A nanobody against sporulation protein YabP

Target, sporulation protein YabP from Oscillospiraceae (possibly one domain of it): MNENNIQTKPHNVIIDNRRKMELTGVRDVSGFDEQTVSLITEMGGLVIKGTGLHITRLSLDTGDVTVEGNVNAMQYTTAGTPSKGIVSKLFR

Starting binder, a nanobody of 113 residues: DVQLQASGGGSVQAGGSLRLSCVASQNLLNFYQMGWYRQVPGSQRERVALIVGDVEAYAGSVEGRFTISRDNAKNSIYLQMNNLKPEDSAVYYCRAIGDDAYWGQGTQVTVSS

Folding the sequences together gives this model.
């Protein structure tokens, strides 16, 4: 039997006490600073807003990302690469 | 205008080592992501090793054998490639991403069995 059950990587987000986010299915980091982390995920663009944000782990094979800091909000964007300009329009 | 100059490619037998260098024309602190990609003819460029912020990430096929590093004083990133295999043969490109994305020119790595 040769059924391949790996299609796309699942995208999950676990938020621990609003201080730590564990994400899977992340394809790329499209920008970040201490207030904003912008990701391209299997389920679209994702903007994380907060304070003191930083990436502490990134795996290219699995698309696992850990973000630490104070998490205030997260918002999925339309399909496409999130950018600083796109994020500004979405939050205005 | 950002320029990236890659060097250090060459021919080596399997099991050997090479070190790639990439010099940027700007301060590396201007970039949030930088690293190395590789491409064999007829394929898309694939990510090999990246620095994102302060975190290093590797493709599984090279993890444990390749090491990415940077020297901010020299505006340079490096790829130390140990225990090279024939499947590592490719053109290697450095890349840096800040306000825009920039590519270096390729440097050929050829690993013979």
């Amino acid at each position: 039997m040769n059924e391949n059950n790996i299609q796309t990587k699942p995208h999950n987000v676990i938020i621990d006490n609003r201080r730590k986010m564990e994400l899977t299915g992340v394809r790329d980091v499209s920008g970040f600073d201490e207030q904003t982390v912008s990701l391209i995920t299997e389920m679209g663009g994702l903007v994380i807003k907060g304070t003191g944000l930083h990436i502490t782990r990134l795996s290219l094979d699995t698309g696992d990302v850990t973000v630490e800091g104070n998490v205030n909000a997260m918002q999925y964007t339309t399909a496409g690469t999130p950018s600083k300009g796109i994020v500004s329009k979405l939050f205005r | 205008d950002v320029q990236l100059q890659a060097s250090g490619g060459g021919s080596v037998q399997a099991g050997g080592s090479l070190r790639l260098s990439c010099v940027a024309s700007q301060n590396l602190l201007n970039f949030y992501q930088m690293g190395w990609y590789r491409q064999v003819p007829g394929s898309q460029r694939e990510r090999v090793a990246l620095i994102v912020g302060d975190v290093e990430a590797y493709a599984g096929s090279v993890e444990g054998r390749f090491t990415i590093s940077r020297d901010n004083a020299k505006n340079s990133i490096y790829l130390q490639m140990n225990n090279l295999k024939p499947e590592d043969s490719a053109v290697y490109y450095c890349r840096a991403i800040g306000d825009d994305a920039y590519w270096g020119q390729g440097t050929q790595v050829t690993v013979s069995s």

The site lay on two stretches of the target, Val26 to Phe32 and Ile55 to Gly63, both largely in strands. The nanobody's CDR1 met the first stretch through Tyr32 and Gln33. Its CDR2 laid Leu50, Val52, Val55 and Ala57 over a mostly nonpolar surface that included target Val29, Ile55, Leu58 and Leu60. From the framework, Arg47 hydrogen-bonded to the backbone of target Arg27, and the backbone of Gly60 bonded to target Asp61.

Numbering is sequential along each chain and follows no antibody scheme. All mutations were in the binder, and each trial was compared with the parent sequence, the best design up to that point. The structures and outcomes are all computational predictions, untested by experiment.

Trial 1. Val55→Leu was combined with Tyr58→Trp. The valine had rested against target Ile55, Thr56 and Arg57, while the tyrosine only grazed target Leu60. The variant was predicted to bind worse. Leucine kept the valine's contacts and also reached target Leu58, and tryptophan remained peripheral. The added bulk may have fitted poorly, though neither mutation was tested alone.

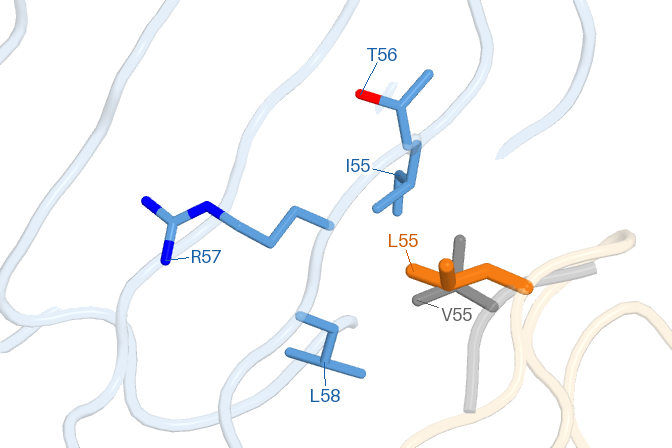
Val55→Leu beside target Ile55, Thr56, Arg57 and Leu58, with the old side chain in gray, the new one in orange and the target residues in blue. The close-ups each come from a single predicted structure, whose polar contacts are dashed; the text follows the consensus of the predictions, so the two can differ.

Trial 2. Tyr32→Phe, Met34→Leu and Tyr58→Phe were made together. Binder Tyr32 had lain over target Ser30 and Gly31, hydrogen-bonding to the serine's backbone; the other two residues had little or no contact. Predicted affinity increased, and the variant became the parent sequence. The new ring at position 32 gave up the hydrogen bond but covered target Val29 through Phe32, and binder Gln33 lost its bond to target Asp28. Since positions 34 and 58 gained no contacts, broader packing by the ring was the likeliest explanation.

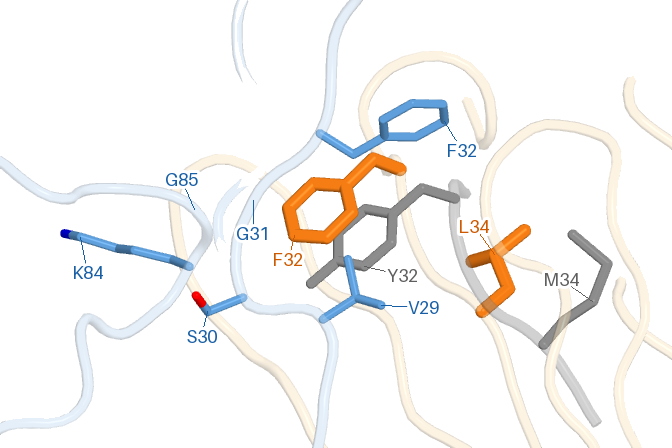
Tyr32→Phe and Met34→Leu, with target Val29 to Phe32, Lys84 and Gly85.

Trial 3. Val55→Glu replaced a side chain lying against target Ile55 and Thr56, and Phe58→Ser one that brushed target Leu60. The pair was computed to be strongly unfavorable, and the binder could no longer be placed with confidence. A plausible cause was the cost of stripping water from a carboxylate to seat it beside an isoleucine.

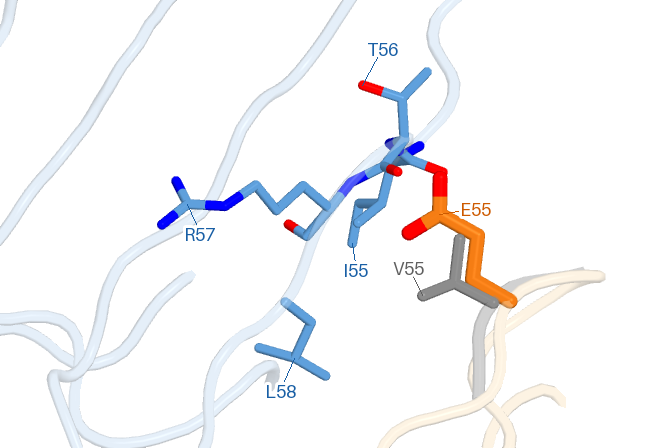
Val55→Glu, overlaid on the parent's pose, with target Ile55 to Leu58.

Trial 4. Phe58→Thr was paired with Asp100→Gly in CDR3. The phenylalanine had scarcely reached target Leu60, and the aspartate had no lasting contact. This variant was predicted to bind better and was carried forward. Neither new residue gained a partner, although binder Gln33 recovered its hydrogen bond to target Asp28. The effect may have been indirect, as contacts at the mutated positions did not explain it.

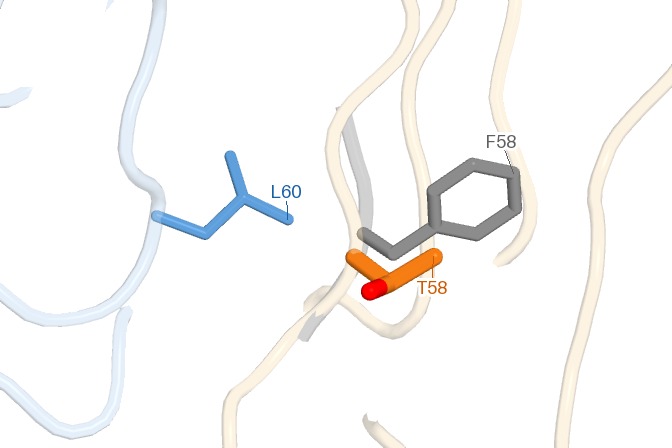
Phe58→Thr near target Leu60.

Trial 5. Val55→Asn alone altered the residue that sat against target Ile55, Thr56 and Arg57. Predicted affinity decreased sharply, and no reliable pose emerged. Asparagine is close to valine in size, but its amide needs hydrogen-bond partners. Together with the leucine and glutamate variants, this suggested a preference for a compact, nonpolar side chain, perhaps also for valine's β-branched shape.

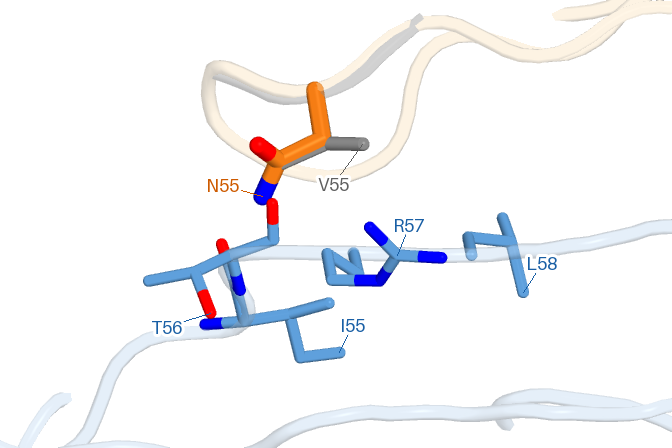
Val55→Asn, overlaid on the parent's pose, with target Ile55 to Leu58.

Trial 6. The mutations were Gln33→Glu, Thr58→Tyr and Ala101→Gly. The glutamine had hydrogen-bonded to target Asp28 and the backbone of target Val29; the threonine skimmed target Leu60, and the alanine had no steady partner. The combination was computed to be unfavorable. Glu33 made neither bond and put a negative charge near target Asp28, while binder Val55 lost contact with target Ile55. Repulsion and the loss of the amide donor probably contributed.

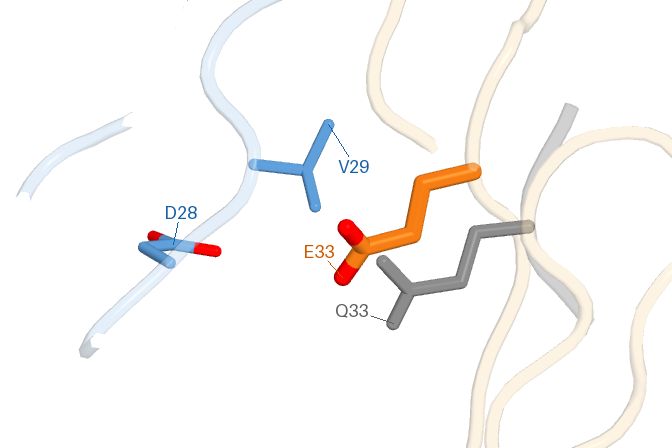
Gln33→Glu with target Asp28 and Val29.

Trial 7. Leu50→Ile and Val52→Ala changed two CDR2 residues that shared target Leu58, the first also touching target Leu60 and the second target Val29. The variant was predicted to bind far worse, with no dependable placement. Both replacements were nonpolar, so shape seemed to matter here: isoleucine moves a branch toward the backbone, and alanine may leave a cavity. Either could have been responsible.

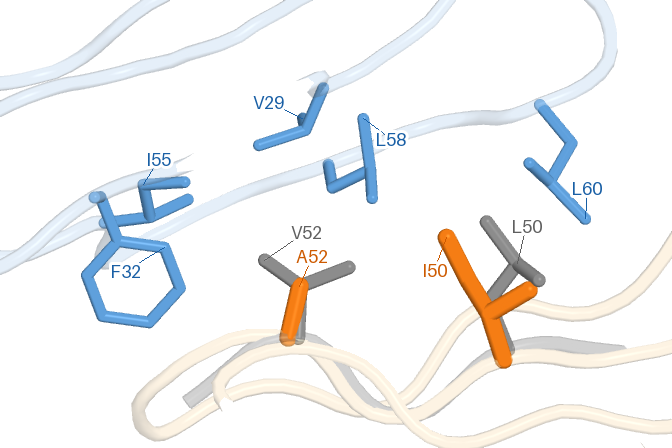
Leu50→Ile and Val52→Ala with target Val29, Phe32, Ile55, Leu58 and Leu60.

Trial 8. Phe32→Tyr came with Glu56→Ile and Gly100→Ser. Of the old residues, only the phenylalanine had steady contacts, spanning target Val29 to Phe32. Predicted affinity decreased. Tyrosine regained the hydrogen bond to the backbone of target Ser30 but lost target Val29, and the other two positions stayed out of contact. As in trial 2, packing appeared to be worth more than the hydroxyl's bond, although neither trial isolated that exchange.

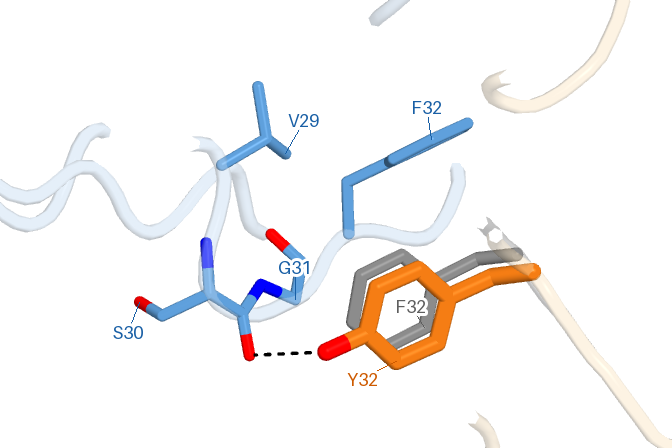
Binder Phe32→Tyr with target Val29, Ser30, Gly31 and Phe32.

Trial 9. Gly53→Arg and Ala59→Gly altered two light contacts, the glycine's with target Phe32 and the alanine's with target Leu60 and Asp61. The design ranked worse. Arginine lay against target Phe32 and hydrogen-bonded to its backbone, while position 59 remained marginal, so the contacts did not account for the loss. Immobilizing a long charged side chain, or loosening the backbone with a new glycine, may have carried a cost.

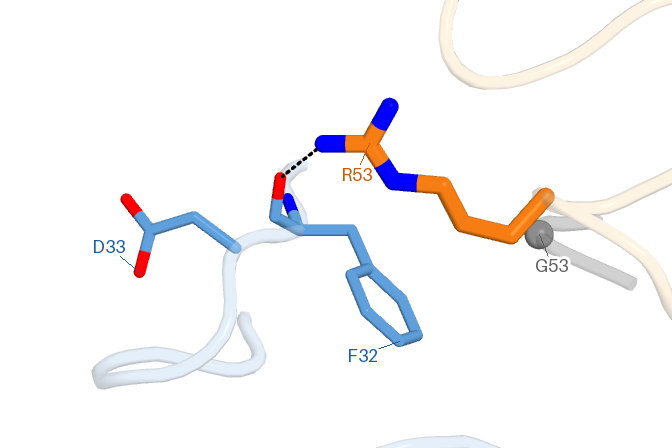
Gly53→Arg with target Phe32 and Asp33.

Trial 10. Leu50→Trp, Gly53→Arg and Ala59→Tyr were introduced together. The leucine had nestled against target Leu58 and Leu60, whereas the other two touched the target only lightly. The set was computed to be highly unfavorable, leaving the binding geometry uncertain. All three mutations added bulk, and an indole too large for the leucine's space was a reasonable suspect.

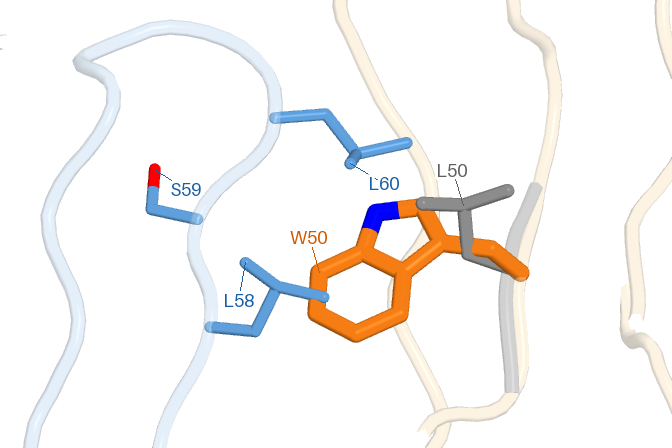
Leu50→Trp, overlaid on the parent's pose, with target Leu58, Ser59 and Leu60.

Trial 11. Phe32→Leu and Val55→Glu were joined by Ala59→Tyr. The ring had covered target Val29 to Phe32 and the valine target Ile55 to Arg57, with the alanine at the rim. Predicted affinity decreased steeply, and no trustworthy pose was found. This agreed with the earlier polar replacements of binder Val55, though losing the ring or adding the tyrosine could also have mattered.

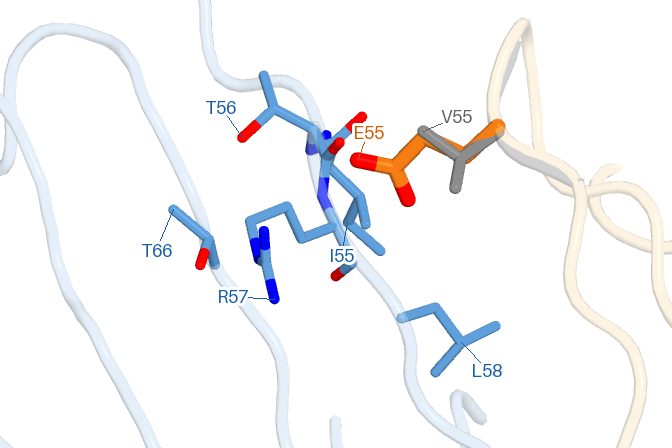
Val55→Glu, overlaid on the parent's pose, with target Ile55 to Leu58 and Thr66.

Trial 12. Gln33→Lys replaced the amide bonded to target Asp28 and Val29, and Thr58→Tyr changed the faint contact with target Leu60. The variant ranked about level with the parent sequence, which was retained. Lysine formed a salt bridge with target Asp28 and kept the bond to the backbone of target Val29, but binder Phe32 lost its contact with that valine. The gain and the loss may have cancelled.

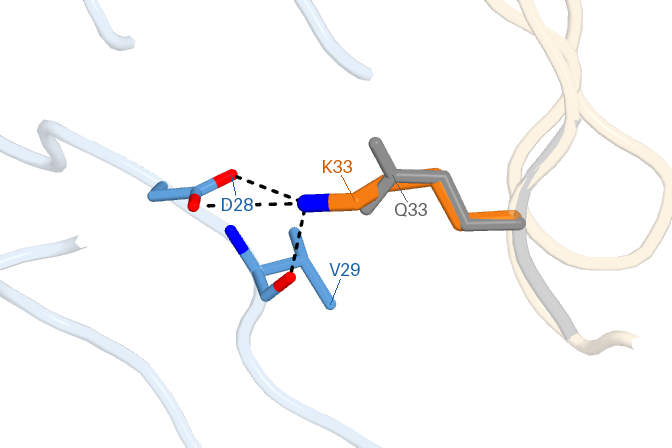
Gln33→Lys with target Asp28 and Val29, the parent binder overlaid on the new pose.

Trial 13. Gln33→Asn and Thr58→Phe altered the same two residues, the first bonded to target Asp28 and Val29 and the second just reaching target Leu60. The variant was predicted to bind better and became the parent sequence. Asparagine, one methylene shorter, kept both hydrogen bonds, Phe58 stayed peripheral, and the pose shifted. Binder Arg47 exchanged a salt bridge with target Asp28 for a hydrogen bond to the backbone of target Leu60, and binder Arg95 now paired with the aspartate. The shorter amide may have encouraged this rearrangement, but it was not tested separately.

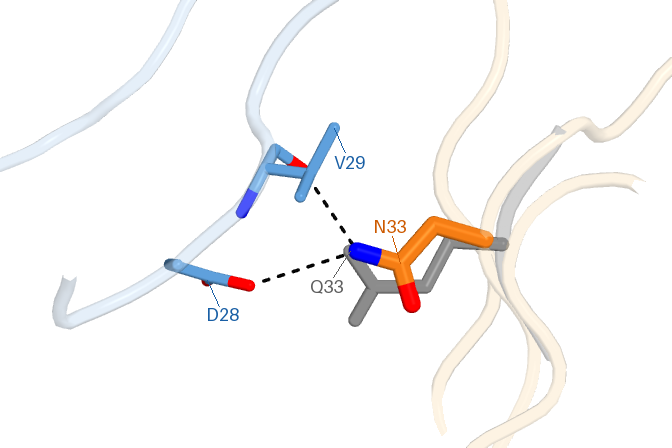
Gln33→Asn with target Asp28 and Val29.

Trial 14. Asn33→Gln was combined with Ala57→Val. The asparagine had bonded to target Asp28 and Val29, and the alanine's methyl group had lain against target Leu58 and Leu60. The design ranked far worse and could not be positioned reliably. Because earlier parents had accommodated Gln33, crowding by the larger Val57 was the more likely source of so large a loss.

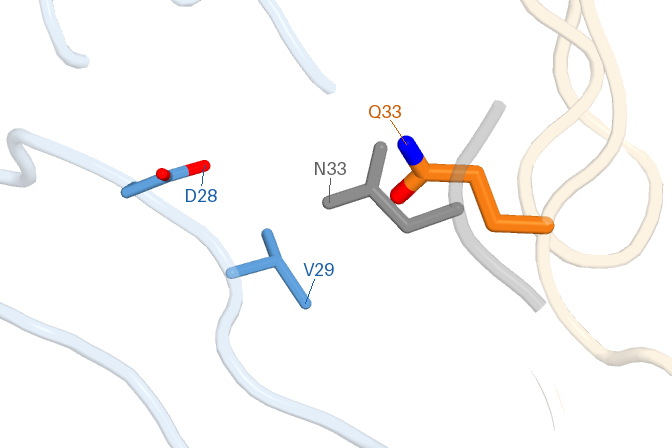
Asn33→Gln with target Asp28 and Val29.

Trial 15. Arg95→Glu, made alone, reversed the charge of the CDR3 residue that formed a salt bridge with target Asp28. It was computed to be strongly unfavorable, and the model gave no convincing complex. Replacing an ion pair with two neighboring carboxylates was the probable cause, echoing Glu33 in trial 6.

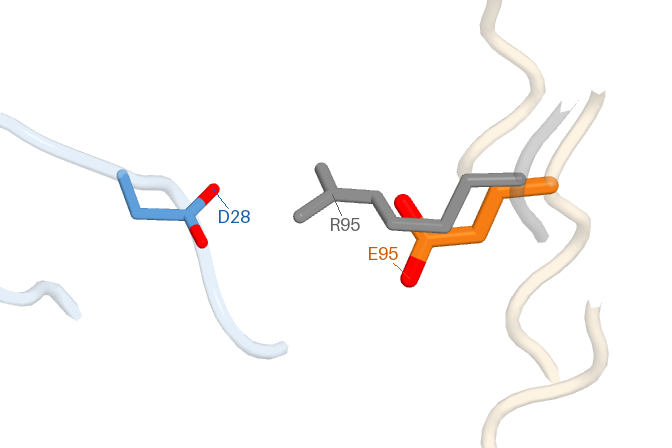
Arg95→Glu with target Asp28.

Trial 16. Gly53→Thr added a side chain where the binder had only brushed target Phe32. Predicted affinity increased, and the mutation was kept. Threonine settled against the target's phenylalanine, probably filling space that glycine had left empty. Arginine had reached the same residue in a variant that ranked worse, so a short, neutral side chain may suit this position better, although arginine was never tried alone.

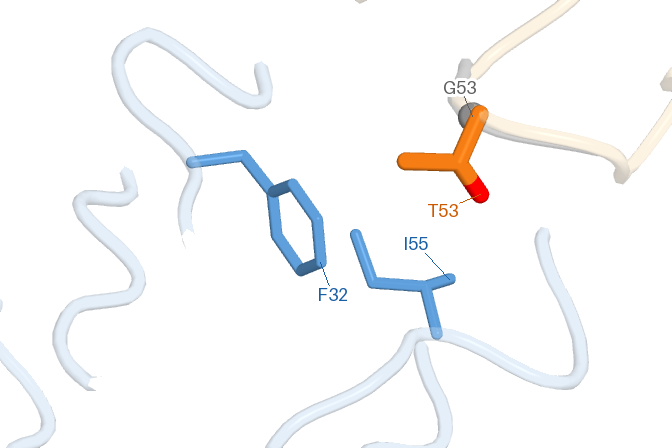
Gly53→Thr with target Phe32 and Ile55.

The design from trial 16 was the best overall. It ranked far better than the starting nanobody, had a confidently predicted interface, and carried Tyr32→Phe, Gln33→Asn, Met34→Leu, Gly53→Thr, Tyr58→Phe and Asp100→Gly.

Final sequence: DVQLQASGGGSVQAGGSLRLSCVASQNLLNFFNLGWYRQVPGSQRERVALIVTDVEAFAGSVEGRFTISRDNAKNSIYLQMNNLKPEDSAVYYCRAIGDGAYWGQGTQVTVSS

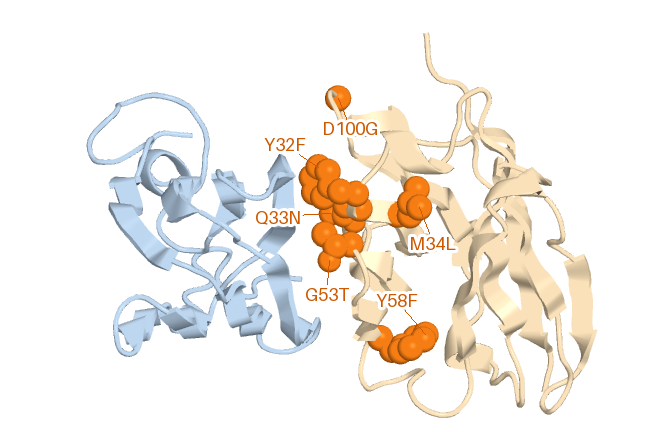
The final complex, with the target in pale blue, the binder in pale orange and the side chains that differ from the start as orange spheres.

The predictions favored a closely fitted nonpolar core in CDR2: binder Leu50, Val52 and Ala57 over target Val29, Leu58 and Leu60, and binder Val55 against target Ile55 to Arg57. Beside this core, they favored phenylalanine at binder position 32, lying along target Val29 to Phe32, and threonine at position 53 against target Phe32. Target Asp28 was best served by a short amide at binder position 33 and a positive charge at 95, while binder Arg47 and Gly60 supplied hydrogen bonds from the framework. Binder positions 34, 58 and 100 made little or no direct contact.

The predictions argued against polar residues at binder position 55 and against negative charge near target Asp28. On the less direct evidence of combined mutations, they also disfavored changes of size or branching at binder positions 50, 52, 55 and 57. An extra hydrogen bond or salt bridge did not guarantee higher predicted affinity, particularly where existing packing was lost.